# Designing a nanobody against a SnoaL-like protein

The target is a SnoaL-like domain-containing protein from Actinomycetes: MTSEIPATVTEFITAVNRHDETAVLDAFTDDGFVDDWGRIFPDRASIKAWSDVEFIGANGTMTVTSTAVDENTVTVIADWRSSHANGLSSFVFDVAGDKIASMTIREG

The starting nanobody, numbered sequentially along its chain: QLQLVESGGGLVQAGGSMRLSCAASRNIADFRIGWHRQAPGKQRELVAKIQYKYARYADSVKGRFTISRDNTKNTVYLQMNSLKVEDTAVYYCAAFDVGILQKYWGQGTQVTVSS

Computed backbone of the complex, before any changes:
């Protein structure tokens, strides 16, 4: 069911679930981006603005149901619950060292 | 089903340049695309990846290799400059469909860098 995933990703999930937006934003590389169903947020300011409305500011939580690791790609399937949206979602991370280069969100 | 076909490999002298192409059988605009390489007796390693316009590179090729894409031709390129003997490998194109979590590989193209 679950694979061992990098600490970088587990710390990110923990930060999301405690709604620690600073830790969430700090997890990304300087040029990191979020792809939310094709909407691209390509820098810290744009990620923060999106997060304030749809991610951390919506009090979202991830309840992980499965994980997979293939080199630097980490896929997390989680039940996402928030005031903005709910449903089984995939969170595909591109991990660069101890940081996240991108997070791509799709249906789980 | 997605098919990926690499081309452009061959023999080149150290210090030379070469461009690889990866032709996809259908639209890959939303895919995460990577070039990997495998030298004899070694594990396959990531060389470069691109998602949308955002590219990342292995430290060993930064400043020498450039990944790019032409979505109108469903093709991804790897421009390799200042080639070294240690760049000798079979180069593979990989595509990851983030929407269905499916990865596809090409069959590879040989790059041989002679001193």
């Amino acid at each position: 069911m679950t694979s061992e995933i990098p600490a970088t990703v587990t710390e990110f999930i923990t930060a999301v679930n405690r709604h620690d937006e600073t830790a969430v934003l700090d997890a990304f590389t300087d040029d990191g981006f979020v792809d939310d169903w094709g909407r691209i947020f390509p820098d810290r300011a744009s990620i923060k603005a999106w997060s304030d409305v749809e991610f951390i500011g919506a009090n979202g939580t991830m309840t992980v149901t499965s994980t997979a690791v293939d080199e630097n790609t980490v896929t997390v399937i989680a039940d996402w619950r928030s005031s903005h949206a709910n449903g089984l979602s995939s969170f595909v991370f591109d991990v660069a060292g101890d940081k996240i280069a991108s997070m791509t969100i799709r249906e789980g | 089903q997605l098919q990926l076909v690499e081309s452009g490999g061959g023999l080149v002298q150290a210090g030379g340049s070469m461009r690889l192409s990866c032709a996809a059988s259908r639209n890959i605009a939303d895919f995460r695309i990577g070039w990997h390489r495998q030298a004899p007796g070694k594990q396959r390693e990531l060389v470069a990846k691109i998602q949308y316009k955002y590219a990342r590179y292995a430290d060993s090729v930064k400043g020498r290799f450039t990944i790019s894409r032409d979505n109108t031709k469903n093709t991804v390129y790897l421009q390799m400059n200042s080639l070294k003997v240690e760049d000798t490998a079979v180069y593979y194109c990989a595509a990851f469909d983030v929407g269905i979590l499916q990865k596809y590989w090409g069959q590879g193209t040989q790059v041989t860098v002679s001193s």

All structures and the effects of all edits are computed predictions, not measurements.

## 1. R56S

Q: What's the binding verdict on R56S, in the binder's CDR2?

A: Unfavorable: predicted binding is weaker. R56 forms a salt bridge with target D94 and rests against target A101, while serine keeps no lasting contact. Binder K49 and Y54 lose some packing too, so the long arginine may also steady its neighbors. We keep the starting design.

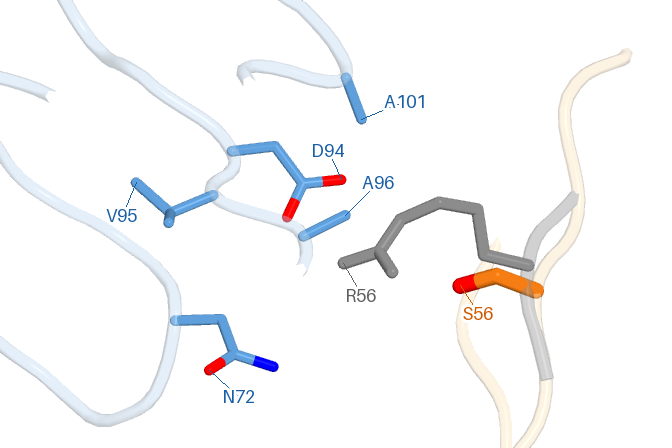
R56S near target D94 and A101, with the old side chain in gray, the new one in orange and target residues in blue. These views use one predicted model apiece and draw its polar contacts as dashes; the description keeps to bonds found in a majority of the models.

## 2. L101I

Q: Does the L101I variant, edited in CDR3, bind more tightly than the best design so far?

A: No, it is predicted to bind more weakly. Both side chains lie against target T75, so the contacts don't explain the loss. Isoleucine branches closer to the backbone and may fit less comfortably. L101 stays.

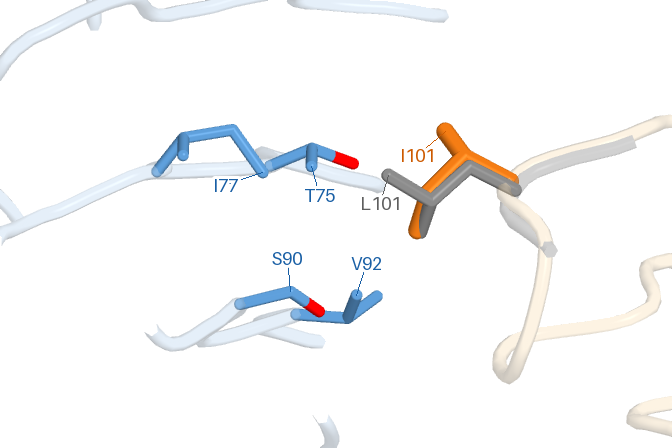
L101I beside target T75, I77, S90 and V92.

## 3. G99D

Q: Can you tell whether G99D, in CDR3, damages the interface?

A: It is predicted to benefit binding. Glycine only grazes target R106, whereas aspartate offers that positive side chain a carboxylate and forms a salt bridge. Binder R32 also shifts, trading its hydrogen bond to target T73 for bonds to target S102 and the V92 backbone. G99D is carried forward.

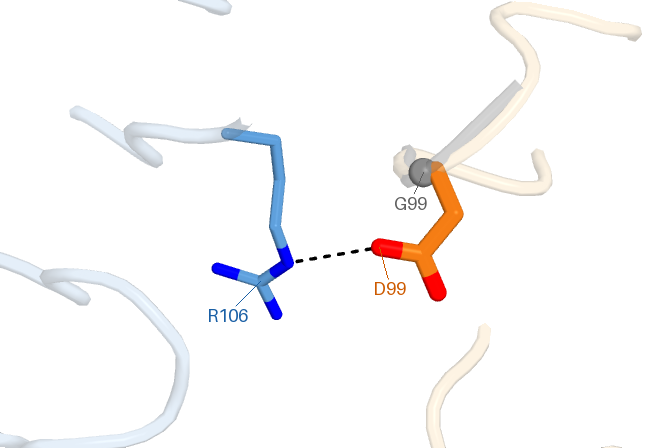
G99D beside target R106.

## 4. R56K

Q: What's the likely effect of R56K, back in CDR2?

A: A large predicted loss in binding. Arginine pairs with target D94, and lysine keeps the charge, yet the variant cannot be placed reliably on the target. That leaves no new contacts to interpret. Perhaps the site needs arginine's reach and its flat array of hydrogen-bond donors. We keep R56.

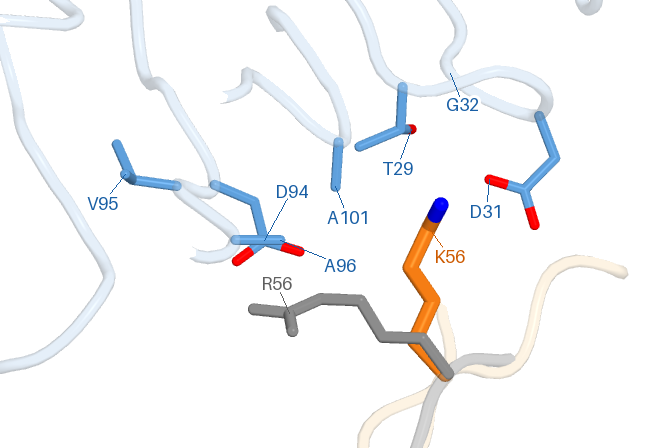
R56K laid onto the earlier design's pose, near target D94, V95, A96 and A101.

## 5. R56H

Q: Is the R56H variant predicted to strengthen or weaken binding?

A: To weaken it greatly, and again no trustworthy binding arrangement emerges. Histidine is shorter than arginine and mostly uncharged at neutral pH, which probably makes it a poor partner for target D94. With serine, lysine and histidine all falling short, arginine stays.

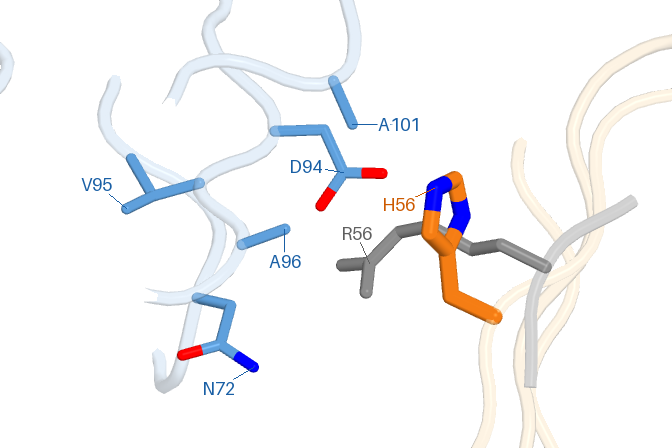
R56H near target N72, D94, V95, A96 and A101.

## 6. D99W

Q: What's the verdict on D99W, in CDR3?

A: Favorable: stronger predicted binding. The salt bridge to target R106 goes, and the indole ring lies against both R106 and target W37. Aromatic rings associate well with arginine and with each other, so this broader contact may more than repay the lost charge pair. The W99 variant becomes the best design so far.

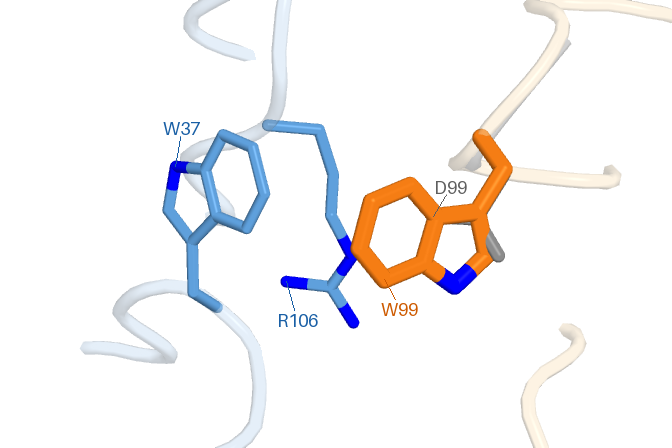
D99W beside target W37 and R106.

## 7. L101S

Q: With L101S in CDR3, does the binder hold its target more tightly?

A: No, modelled binding is far weaker. Leucine sits against target T75 and S90, while serine only brushes those residues and V92. Binder R32 also returns to target T73, giving up its hydrogen bonds to S102 and the backbone of V92 and F93. Together with the isoleucine result, this suggests that both the bulk and the shape of leucine matter. We retain L101.

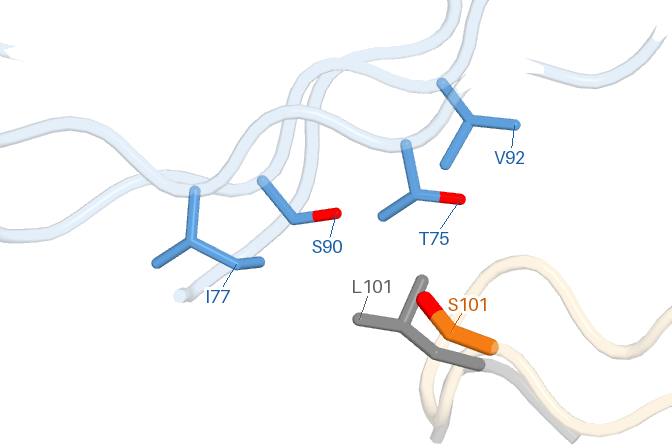
L101S near target T75, I77, S90 and V92.

## 8. R32M

Q: Does R32M, in CDR1, harm the interface?

A: No, binding is expected to improve. Arginine hydrogen-bonds to target S102, T104 and the backbone of V92 and F93. Methionine gives all that up but keeps the packing against V92 and D94. Elsewhere, binder K49 gains a hydrogen bond to target T73, binder Q51 gains one to target S102, and binder K103 settles against target D70.

One reading is that a flexible, neutral chain fills this space without the cost of stripping water from a charge. R32M joins W99 in the best design so far.

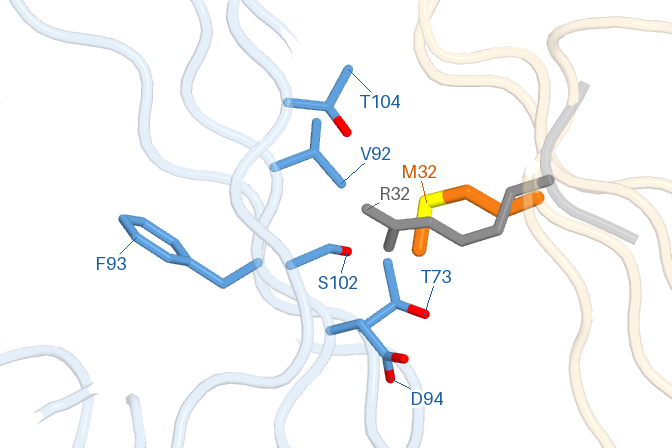
R32M among target V92, F93, D94, S102 and T104.

## 9. M32Y

Q: What effect should we expect from M32Y, at the same position?

A: A large loss in computed binding. Tyrosine keeps the contact with target V92, adds packing against T104, and hydrogen-bonds to T104 and the V92 backbone, but it no longer lies against D94. Despite the added bonds, a rigid ring may be harder to accommodate than a pliable methionine. M32 stays.

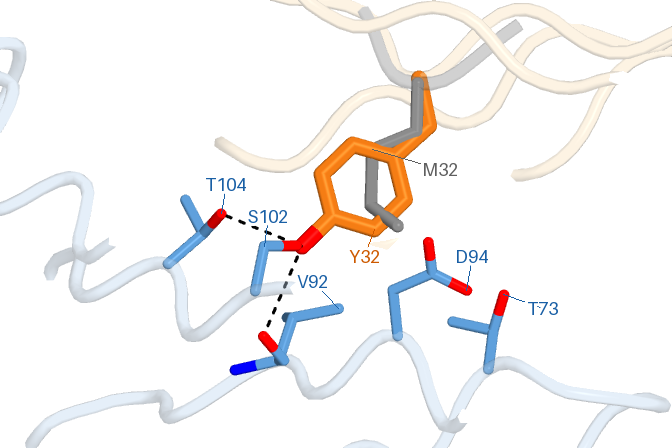
M32Y among target V92, D94, S102 and T104.

## 10. Y54W

Q: Is Y54W, in CDR2, predicted to strengthen or weaken binding?

A: Neither; predicted binding stays about the same. Either ring covers the hydrophobic patch of target F33, I40 and P42, so the larger one finds no new partner. Binder Y52 loses its hydrogen bond to target R106, and binder F96 its contact with target T73, at no evident net cost. We keep Y54.

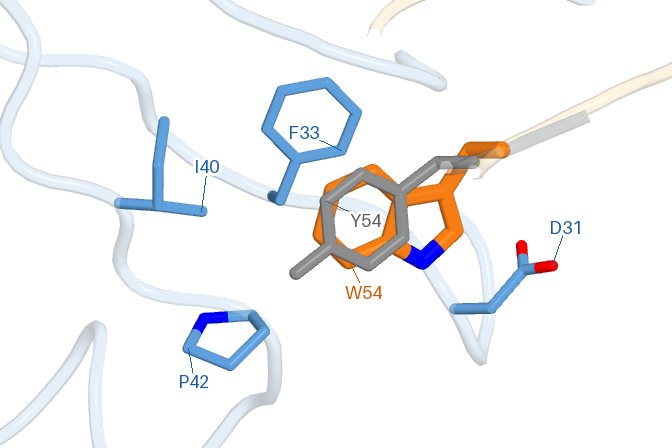
Y54W beside target F33, I40 and P42.

## 11. Y54Q

Q: And the binding verdict on Y54Q?

A: Indifferent: no real change is predicted. Glutamine stays against target F33 but leaves I40 and P42 for D31 and A101, touching both and hydrogen-bonding to their backbones. Binder Y52 meanwhile loses its contacts with target D35 and its bond to R106. The gains may simply offset the losses, and an aromatic ring seems optional here. Y54 remains.

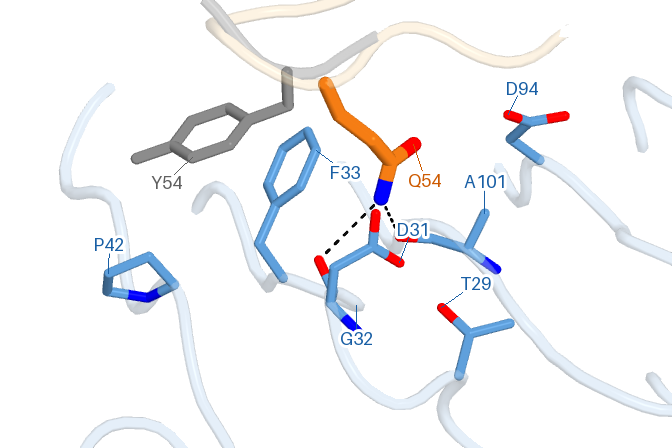
Y54Q near target D31, F33, P42 and A101.

## 12. M32T

Q: Does the CDR1 variant M32T bind more tightly than the best design so far?

A: No, its predicted binding is weaker. Methionine reaches target V92 and D94, whereas threonine has no consistent contact with the target. Its short, branched side chain probably cannot span the gap. We stay with M32.

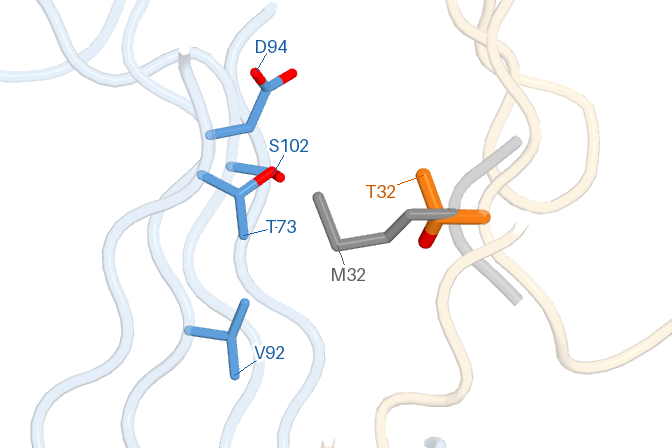
M32T near target T73, V92, D94 and S102.

## 13. V98E

Q: Would you say that V98E, in CDR3, damages the interface?

A: Yes, binding is predicted to suffer badly. Like valine, glutamate lies against target T104 and R106, and it even adds a salt bridge to R106. However, it also brings a negative charge close to target D35, and that repulsion may outweigh the new pair. Binder M32 and R56 gain some packing, while binder F96 loses its contact with target T73. V98 stays.

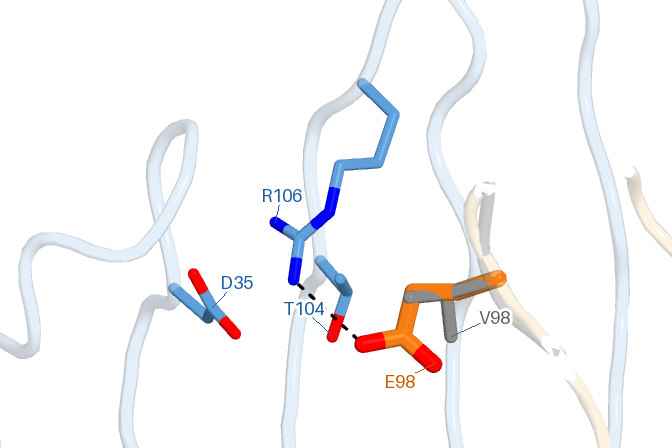
V98E beside target D35, T104 and R106.

## 14. D30F

Q: What is D30F, in CDR1, likely to do?

A: Little, by the prediction. Neither aspartate nor phenylalanine keeps a lasting contact with the target, which probably explains why so large a change in chemistry makes no real difference. We leave D30 in place.

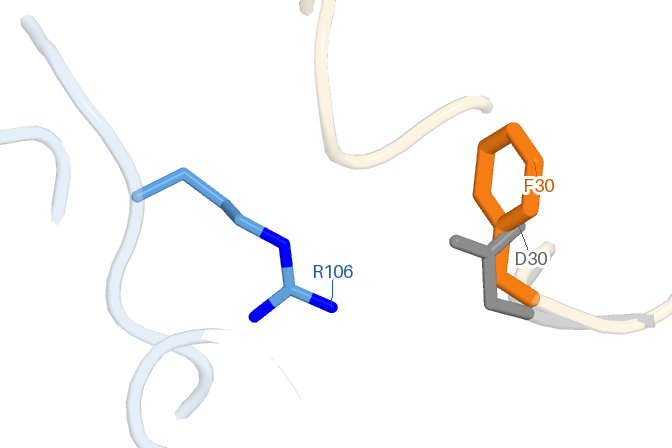
D30F shown with target R106.

## 15. M32K

Q: Should M32K, also in CDR1, strengthen or weaken binding?

A: It is predicted to weaken it sharply. Lysine preserves the packing against target V92 and D94, and adds a salt bridge to D94 and hydrogen bonds to S102 and T104. But among other rearrangements, binder R56 loses its own salt bridge to target D94 and its bond to the V95 backbone.

Binder K49 and R56 already pair with that aspartate, so another positive charge may compete with them. This would also fit the earlier gain from replacing R32. Methionine stays.

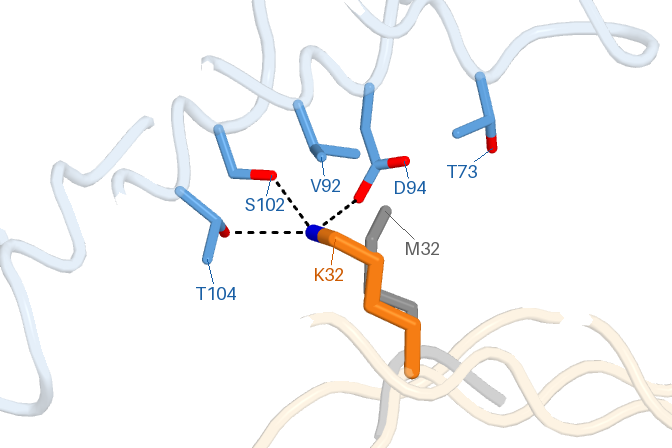
M32K among target V92, D94, S102 and T104.

## 16. Q51K

Q: What verdict would you give Q51K, in CDR2?

A: Unfavorable: weaker computed binding. Glutamine rests against target F33 and hydrogen-bonds to S102 and T104. Lysine touches F33 and T104 but trades those bonds for a salt bridge with target D35, close to the positive target R106. Binder Y52 also loses its bond to R106.

This looks like the mirror image of V98E: a charge that attracts one of target D35 and R106 risks repelling the other. We keep Q51.

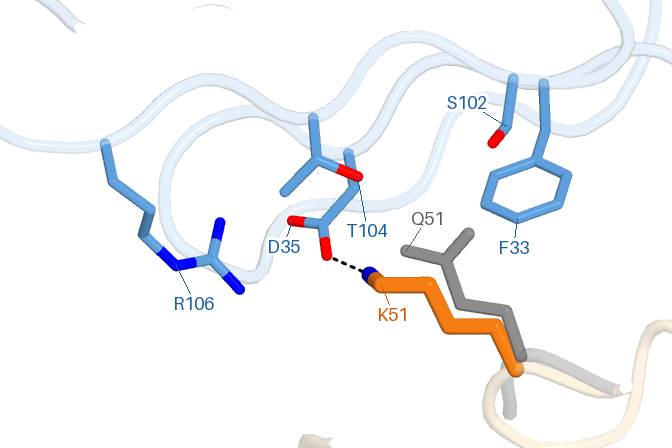
Q51K among target F33, D35, S102, T104 and R106.

## 17. K49Y

Q: Does K49Y, in CDR2, give tighter binding than the best design so far?

A: No, predicted binding is far weaker. Lysine hydrogen-bonds to target T73 and lies against target D94, with which it forms a salt bridge. The tyrosine variant has no dependable placement, so its contacts are unknown. The lost charge and the added bulk are both plausible causes. K49 stays.

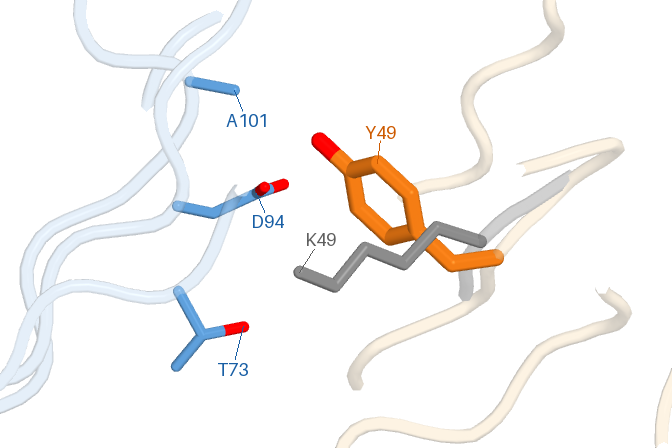
K49Y laid onto the earlier design's pose, near target T73, D94 and A101.

## 18. W99N

Q: Does W99N, in CDR3, damage the interface?

A: No, binding is expected to hold. Tryptophan's packing against target W37 and R106 gives way to a hydrogen bond from asparagine to R106. There seems to be more than one good way to engage that arginine, though the contacts don't explain why asparagine matches tryptophan when aspartate does not. We retain W99.

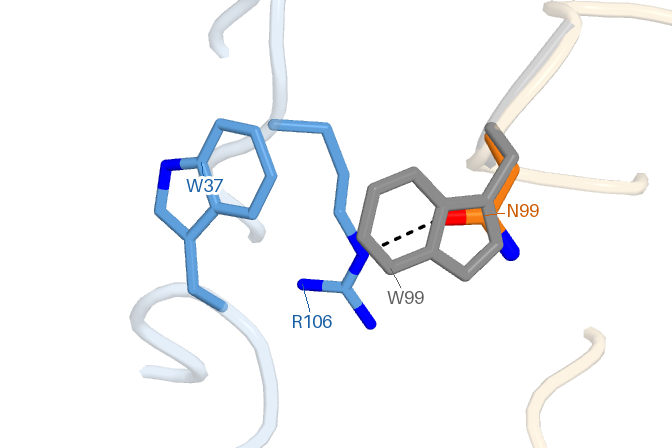
W99N beside target W37 and R106.

## What this target wants from a binder

The best design overall is R32M+G99W relative to the start, and it is predicted to bind far better, with a confidently modelled interface.

Its sequence: QLQLVESGGGLVQAGGSMRLSCAASRNIADFMIGWHRQAPGKQRELVAKIQYKYARYADSVKGRFTISRDNTKNTVYLQMNSLKVEDTAVYYCAAFDVWILQKYWGQGTQVTVSS

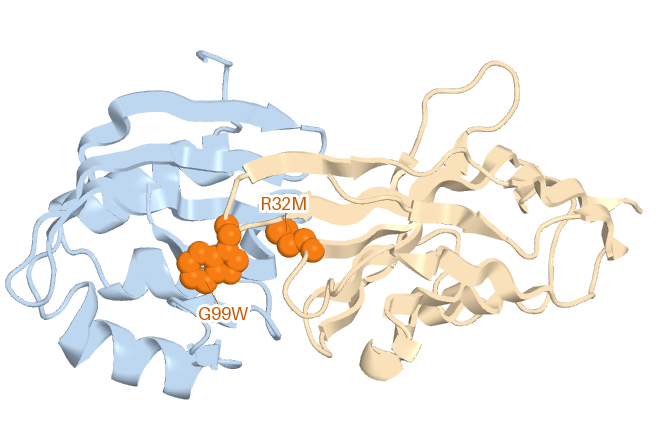
The whole final complex, with the target in pale blue, the binder in pale orange and the side chains of R32M+G99W as orange spheres.

The predictions favor lysine at binder position 49 and arginine at 56, both paired with target D94. Every replacement tried there lowers predicted binding, even the conservative R56K. Beside them, position 32 does best with a long, flexible, neutral methionine against target V92 and D94. The positive, aromatic and short side chains tried there all fare worse.

Around target D35 and R106, the predictions favor neutral residues on the binder: Q51 for hydrogen bonds, V98 for compact packing, and tryptophan or asparagine at 99 to engage R106. Against target T75 and S90, they favor leucine at 101 over isoleucine or serine.

Binder position 54 accepts tyrosine, tryptophan or glutamine, and position 30 tolerates phenylalanine. Binder H36, R44, Y52, F96 and K103 also touch the target in the final model, but no variant tests them.

The main things to avoid, on these predictions, are crowding target D94 with more positive charge, placing a charge within reach of both D35 and R106, and shortening the binder's packing side chains at 32 and 101. A new salt bridge or hydrogen bond has to be weighed against what it displaces and which charges lie next to it.